A nanobody against a sulfocyanin-like protein

The surface this nanobody covers consists mostly of loops, with a short stretch of helix among them. It belongs to a sulfocyanin-like C-terminal domain-containing protein from Gemmatimonadota. All structures and binding outcomes described here are computed, and none comes from an assay.

Target sequence: MTRRFCVLVGMAMVSVRAGMAQNPPAPPPPPPQAPPAAAPARPAPTTQSPQIDCNWLSVDSATKTATFQLTAGLTALNSALNFNGFKDGGLTVTVPVNWNVVIQFTNHDGMLPHSAEVIDTVKPMPAGPLDPAFPRAMTVRLTQGLGSGEKDTIRFTASKAGSYLIFCGVPGHGLAGMWLHLRVSATDKQPTLTATSSAGR

Starting nanobody: QVQLVESGGGLVQPGGRLRLSCAASGFLSGILFAQWYRQSPGTERELVAAILIKNDKTDYGDSVKGRFTISRDNAKTTVYLEMNSLKPEDTATYYCSAIDRRGQYWGRGTQVTVSS

Computed backbone of the complex, before any changes:
């Protein structure tokens, strides 16, 4: 069964963290490092549409909280400049308006730093971070990014219905397609996770 | 493994123009994108322009949009910053940066001074 959407019911949990936008990377390069051990081969992309993992989205209807697992560089797609194996808005997170949103960010990229923020939909894609669309709707180290294996949690209330992006704030990454859609819906009653109809590459 | 050398900075009057060059050497086949940054004394470093190597998509900082252009040569070893309609606020050290799967590389910078 190819999964194109997830509708989930019921779960509780959370903690809160504040973050601030930061300046671009600092000064001269570090000393030479030993070559890394060979990384295990990543699977080649298939010709099939990317698969949603319904475990990425959990819902607590009692607290009106949607928790989304956001993984930078989950696959090799787009030189690992992807969230959850999707690029260029290939995945849409939908939440009802006035729900609490928790995004649990993990950088799975073994080499490059990444971050995340929620911004208003914009075209063309900016080369750098923008102010978040909701207060504190960004990771720490927004511009510099978090290193391999590092985690952060975004928490905000989806207080305004509309169209938004979950966007990597590390300069160049969003321009390269490292972003997803977030829809805050005035009419939907439950959070959903859907892939767009266009095939990923 | 990648070395970057900026050139073309200097003193110019308001309204003038300059072209900065960033010569790249070393292992270049994995470069994903290149960038120009600038920093004035007492300020934080800011992104000026970026170019994605695969398809030449570009974007610019708001303060320079419409006045500056990032580009690269046919050999893909030199990245340029064409700066037009220069203002005193553009006075800064300009840094070239390139990014591959292994990390980010920086040049040493070139000074641009816009003054009458």
């Amino acid at each position: 069964m190819t999964r194109r959407f997830c509708v989930l019911v019921g779960m509780a949990m959370v903690s809160v963290r504040a973050g601030m936008a930061q300046n671009p990377p600092a000064p001269p390069p570090p000393p030479p490092q030993a070559p890394p051990a060979a990384a295990p081969a990543r699977p080649a992309p298939t010709t099939q549409s990317p698969q949603i993992d319904c475990n990425w989205l959990s819902v607590d209807s009692a607290t009106k909280t949607a928790t989304f697992q956001l993984t930078a560089g989950l696959t090799a797609l787009n030189s690992a400049l992807n969230f959850n194996g999707f690029k260029d808005g290939g995945l849409t997170v939908t939440v009802p308006v006035n729900w609490n949103v928790v995004i649990q960010f993990t950088n799975h990229d073994g080499m490059l730093p990444h971050s995340a923020e929620v911004i208003d939909t914009v075209k063309p894609m900016p080369a750098g971070p923008l102010d978040p669309a909701f207060p504190r709707a960004m990771t720490v180290r927004l511009t510099q990014g978090l290193g391999s294996g590092e985690k952060d949690t975004i928490r905000f209330t989806a207080s305004k219905a509309g169209s938004y992006l979950i966007f990597c704030g590390v300069p160049g990454h969003g321009l390269a397609g490292m972003w997803l859609h977030l829809r805050v819906s005035a009419t939907d009653k439950q959070p959903t996770l859907t892939a767009t109809s266009s095939a990923g590459r | 493994q990648v070395q970057l050398v900026e050139s073309g900075g200097g003193l110019v009057q308001p309204g003038g123009r300059l072209r900065l060059s960033c010569a790249a050497s070393g292992f270049l086949s994995g470069i994903l994108f290149a960038q120009w940054y600038r920093q004035s004394p007492g300020t934080e470093r800011e992104l000026v322009a970026a170019i994605l190597i695969k398809n030449d998509k570009t974007d610019y900082g708001d303060s320079v949009k419409g006045r500056f252009t990032i580009s690269r040569d046919n050999a893909k070893t030199t990245v340029y910053l064409e700066m037009n309609s220069l203002k005193p606020e553009d006075t800064a050290t300009y840094y070239c940066s390139a990014i591959d799967r292994r990390g980010q590389y920086w040049g040493r910078g070139t000074q641009v001074t816009v003054s009458s």

Residues are numbered sequentially along each chain, not by an antibody scheme. Each variant carries one substitution and is compared with the reference, the best design up to that point.

The first variant changes Gly103 to Thr in the binder's CDR3, where the glycine grazes the target's Leu112. Against the target, the Thr103 form is predicted to perform far worse than the reference. It cannot be placed reliably on the target. The loop may need glycine's backbone freedom, or lack room for a branched side chain.

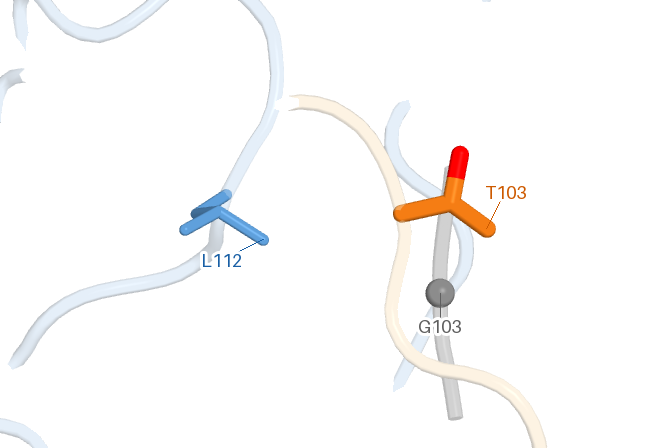
Gly103 to Thr near target Leu112, with the old side chain gray, the new one orange and target residues blue. Throughout, dashed lines are the polar contacts of just the one model drawn; some don't hold up in repeat predictions, and the text doesn't count them.

Asp59 to Val alters a CDR2 residue that lies against the target's Pro126 and Ala127 and hydrogen-bonds to the Ala127 backbone. Taken alone, this variant may well bind far less tightly than the reference, by prediction. Its position on the target is uncertain. Valine's side chain cannot form hydrogen bonds, so a polar anchor is probably lost.

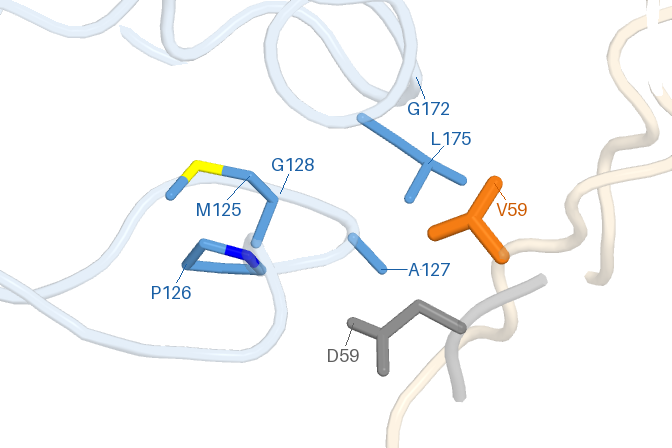
Asp59 to Val beside target Pro126, Ala127 and Gly128.

In CDR3, Arg101 to Lys replaces a residue that forms a salt bridge with the target's Asp109, hydrogen-bonds to the Ser79 backbone and rests against Ser79 and Met111. In summary, the prediction is a large setback. Lysine keeps the salt bridge, hydrogen bond and Met111 contact, but not the close fit against Ser79. Charge alone seems insufficient, and arginine's broad, flat guanidinium group may matter.

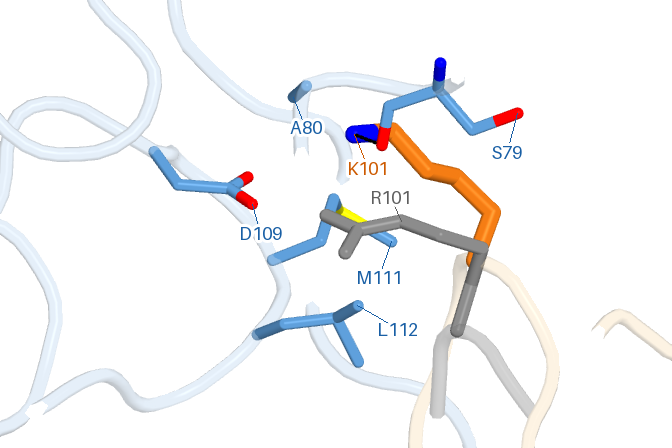
Arg101 to Lys among target Ser79, Asp109 and Met111.

Leu52 to Pro changes a CDR2 residue that touches Ala176 in the target's helix. The computed binding verdict is much worsened. No dependable binding arrangement emerges. Proline restricts the backbone and lacks an amide hydrogen, which may distort the start of CDR2.

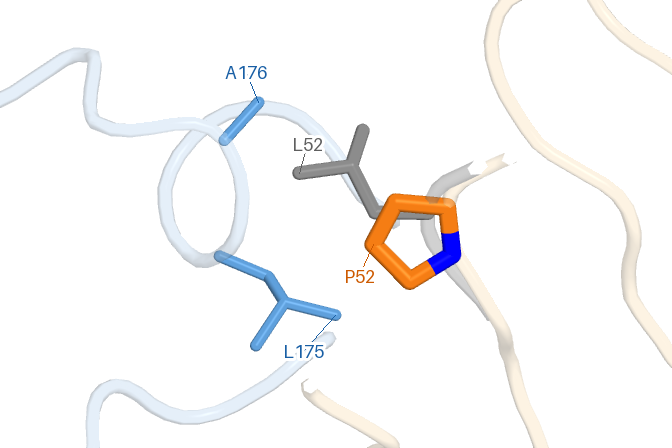
Leu52 to Pro, laid onto the earlier design's pose, with target Leu175 and Ala176.

Also in CDR2, Thr58 to Leu replaces a residue in glancing contact with the target's Leu175. Regarding the target, this variant is predicted to be a better binder than the reference. Leu58 itself still only brushes Leu175, but the nanobody shifts, and its Leu52 now meets Leu175 as well as Ala176. The benefit may therefore be indirect, through better seating on the hydrophobic helix. Leu58 is carried forward.

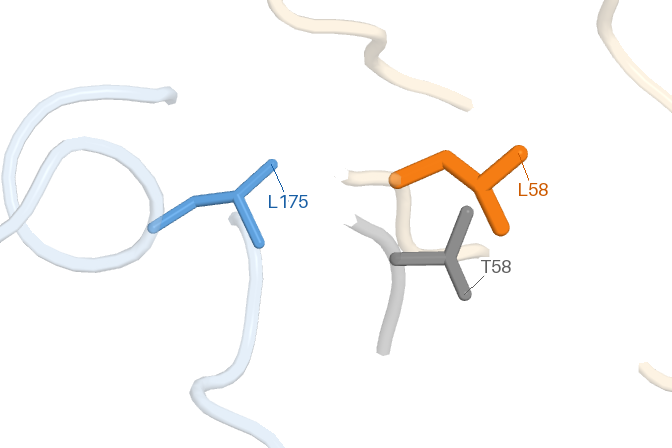
Thr58 to Leu next to target Leu175.

Arg102 to Tyr alters the CDR3 residue lying against the target's Met111. The predicted outcome for engagement of the target is a large loss. The variant finds no well-defined placement. Aromatic rings often pair well with methionine, but this site may need arginine's flexibility or charge.

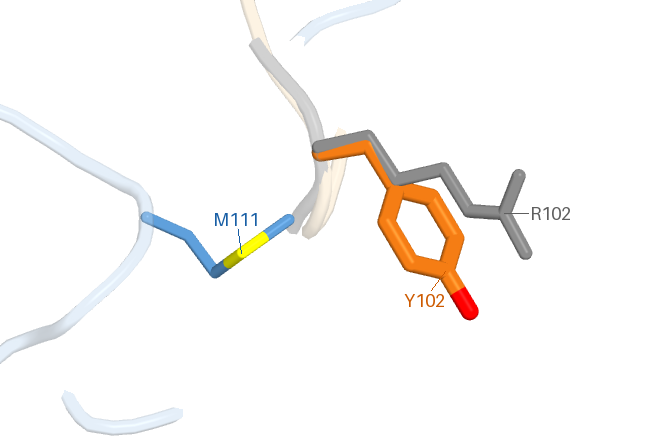
Arg102 to Tyr, laid onto the earlier design's pose, with target Met111.

Leu52 to Val shortens the binder side chain that now touches the target's Leu175 and Ala176. Against the target, the Val52 form is predicted to perform far better than the reference. Valine keeps both partners, so the contacts alone do not explain the gain. A smaller, more rigid hydrophobic group may fit the helix more comfortably. Val52 joins Leu58 in the reference.

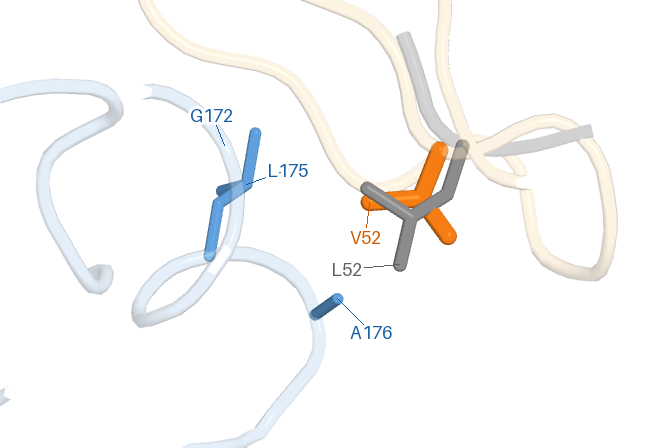
Leu52 to Val facing target Gly172, Leu175 and Ala176.

Arg101 to Asn replaces the binder residue that still pairs with the target's Asp109 and hydrogen-bonds to the Ser79 backbone. On its own, this variant is expected to bind far more weakly than the reference. Its placement is unreliable. Short and neutral, asparagine cannot form the salt bridge. Together with the lysine result, this suggests that arginine's reach, charge and shape all count.

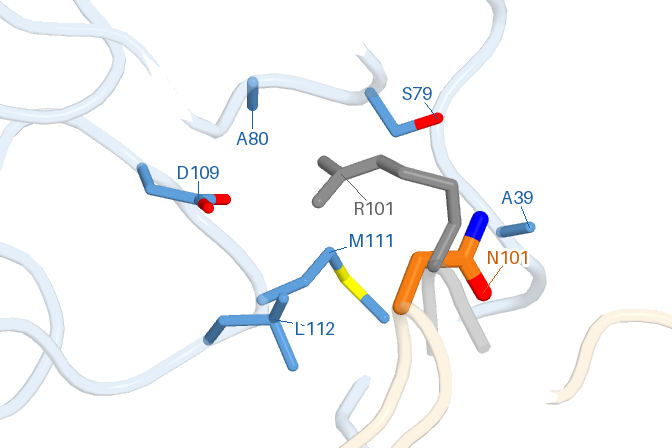
Arg101 to Asn near target Ser79, Asp109 and Met111.

Ile99 to Phe enlarges a CDR3 side chain that sits against the target's Leu112. The prediction amounts to a large setback. Phenylalanine still touches Leu112, and the contacts offer no clear explanation. The ring may be too bulky for the space between loop and target.

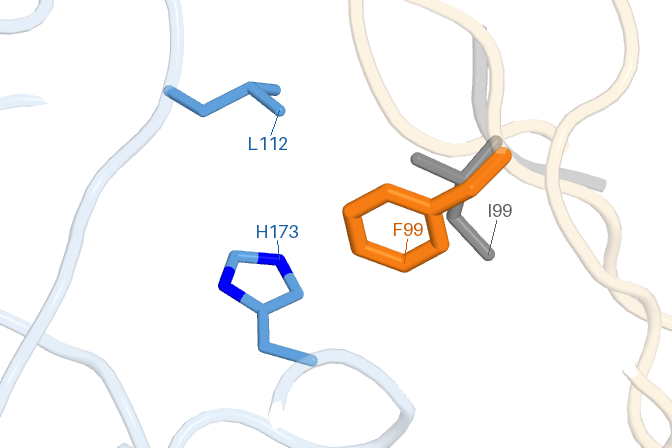
Ile99 to Phe near target Leu112 and His173.

Val52 to Met lengthens the binder's contact with the target's Leu175 and Ala176. The modelled verdict is sharply worsened binding. The complex has no trustworthy arrangement. Methionine is hydrophobic, but its long, flexible chain probably suits a site that prefers valine to leucine poorly.

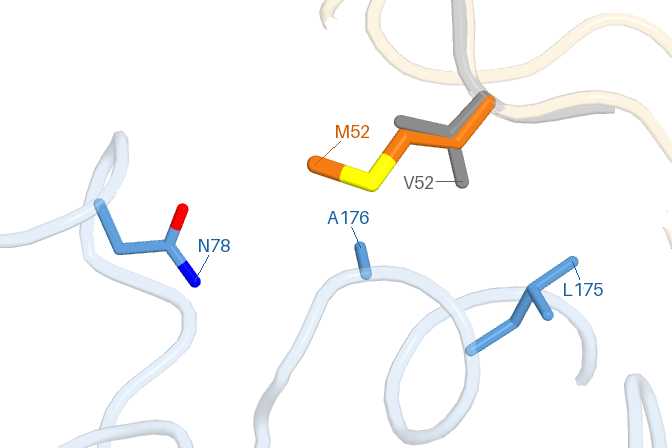
Val52 to Met, laid onto the earlier design's pose, with target Asn78, Leu175 and Ala176.

Val52 to Asn puts an amide in the binder position facing those same two helix residues. This variant is predicted to be a far worse binder than the reference. Where it would sit is unclear. Asparagine is fairly small, but burying it against nonpolar side chains would likely cost hydrogen bonds to water without replacing them.

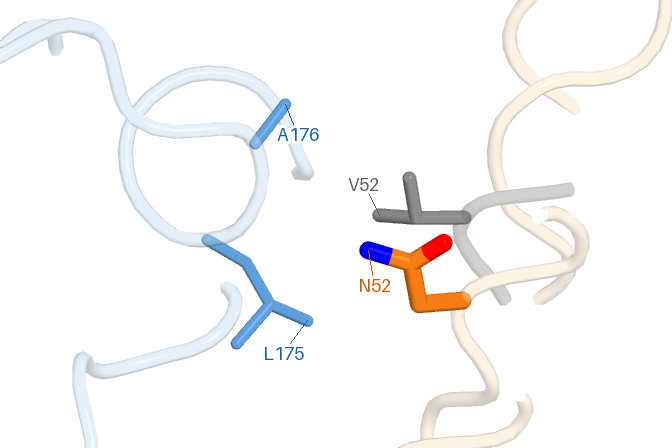
Val52 to Asn opposite target Leu175 and Ala176.

In CDR1, Leu32 to Asp replaces a residue resting on the target's Ser79. The computed outcome for engagement is a large loss. No convincing complex results. With the target's Leu81 and Leu112 nearby, the surroundings are probably too hydrophobic for a carboxylate.

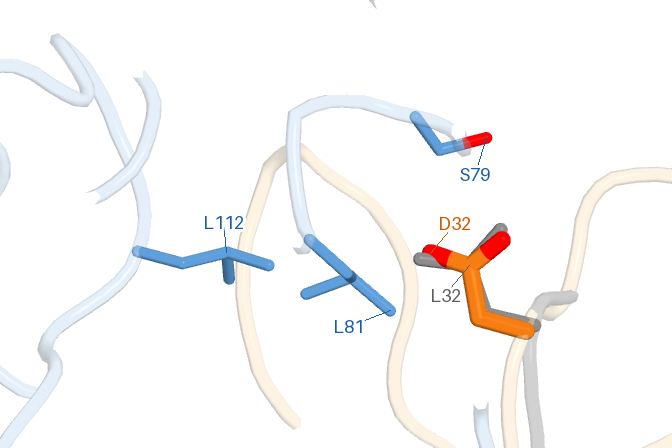
Leu32 to Asp, laid onto the earlier design's pose, with target Ser79, Leu81 and Leu112.

Phe33 to Asp changes the neighboring CDR1 residue, which covers the target's Gly172 and His173. The Asp33 form is predicted to perform far worse against the target than the reference. It cannot be positioned with any certainty. The substitution likely removes nonpolar cover and brings a charge into a sheltered spot.

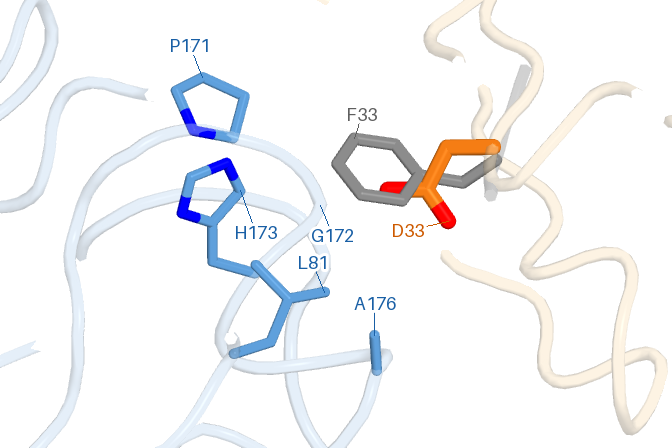
Phe33 to Asp, laid onto the earlier design's pose, with target Pro171, Gly172 and His173.

Arg102 to Phe returns to the binder's contact with the target's Met111. Taken alone, this variant is expected to bind far less tightly than the reference. The ring stays against Met111, but the nanobody shifts. Its Lys54 gains a hydrogen bond to the target's Asn78, while its Arg101 loses the one to the Ser79 backbone. As tyrosine also fares badly, a rigid, uncharged ring here may disturb the neighboring anchor.

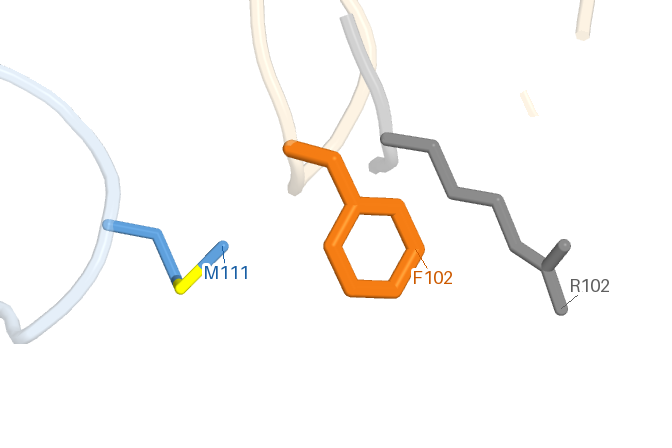
Arg102 to Phe against target Met111.

Phe33 to Leu puts an aliphatic side chain in place of the binder's ring over the target's Gly172 and His173. In summary, the prediction is an improvement. The nanobody shifts, and leucine keeps the Gly172 contact while giving up His173. Given the aspartate result, this position seems to need nonpolar character, with less bulk perhaps allowing a better fit. Leu33 is kept.

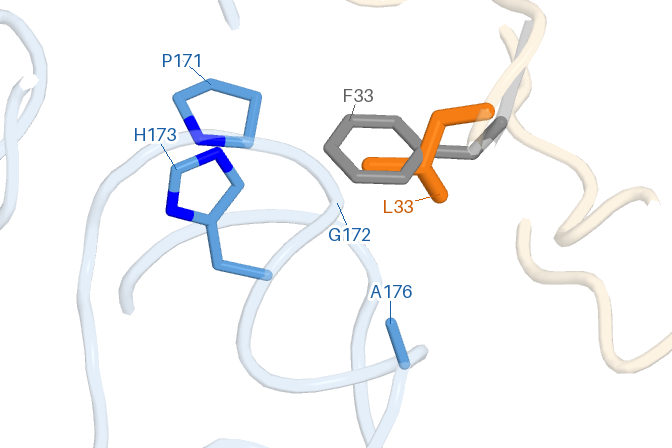
Phe33 to Leu, with the old binder laid onto the new pose, near target Pro171, Gly172 and His173.

The best design overall combines Thr58 to Leu, Leu52 to Val and Phe33 to Leu. It is predicted to bind far better than the starting nanobody, and its interface is modelled with confidence.

Final nanobody: QVQLVESGGGLVQPGGRLRLSCAASGFLSGILLAQWYRQSPGTERELVAAIVIKNDKLDYGDSVKGRFTISRDNAKTTVYLEMNSLKPEDTATYYCSAIDRRGQYWGRGTQVTVSS

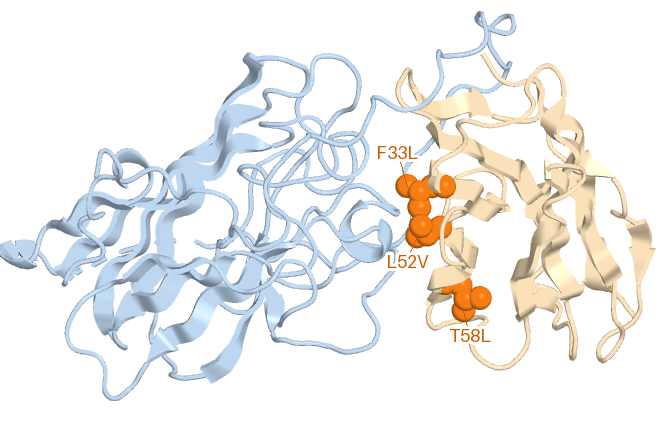
The whole final complex, with the target pale blue, the binder pale orange and the side chains that differ from the start as orange spheres.

For this target, the predictions favor modest hydrophobic side chains around the helix. Binder position 52 does best with valine against the target's Leu175 and Ala176, and position 33 with leucine against Gly172, while leucine at 58 seems to help indirectly. In the loops, they favor keeping binder Leu32 on the target's Ser79, Ile99 on Leu112 and Arg102 on Met111, along with glycine at 103.

The favored polar anchors are binder Arg101, linking the target's Asp109 and Ser79 backbone, and binder Asp59, bonded to the Ala127 backbone. Binder Gln35 also hydrogen-bonds to the target's Pro171 backbone, although no variant tests it. The predictions disfavor replacing Arg101 even with lysine, trading Asp59 for valine, and introducing aspartate at 32 or 33, aromatic rings at 99 or 102, threonine at 103, or proline, methionine or asparagine at 52.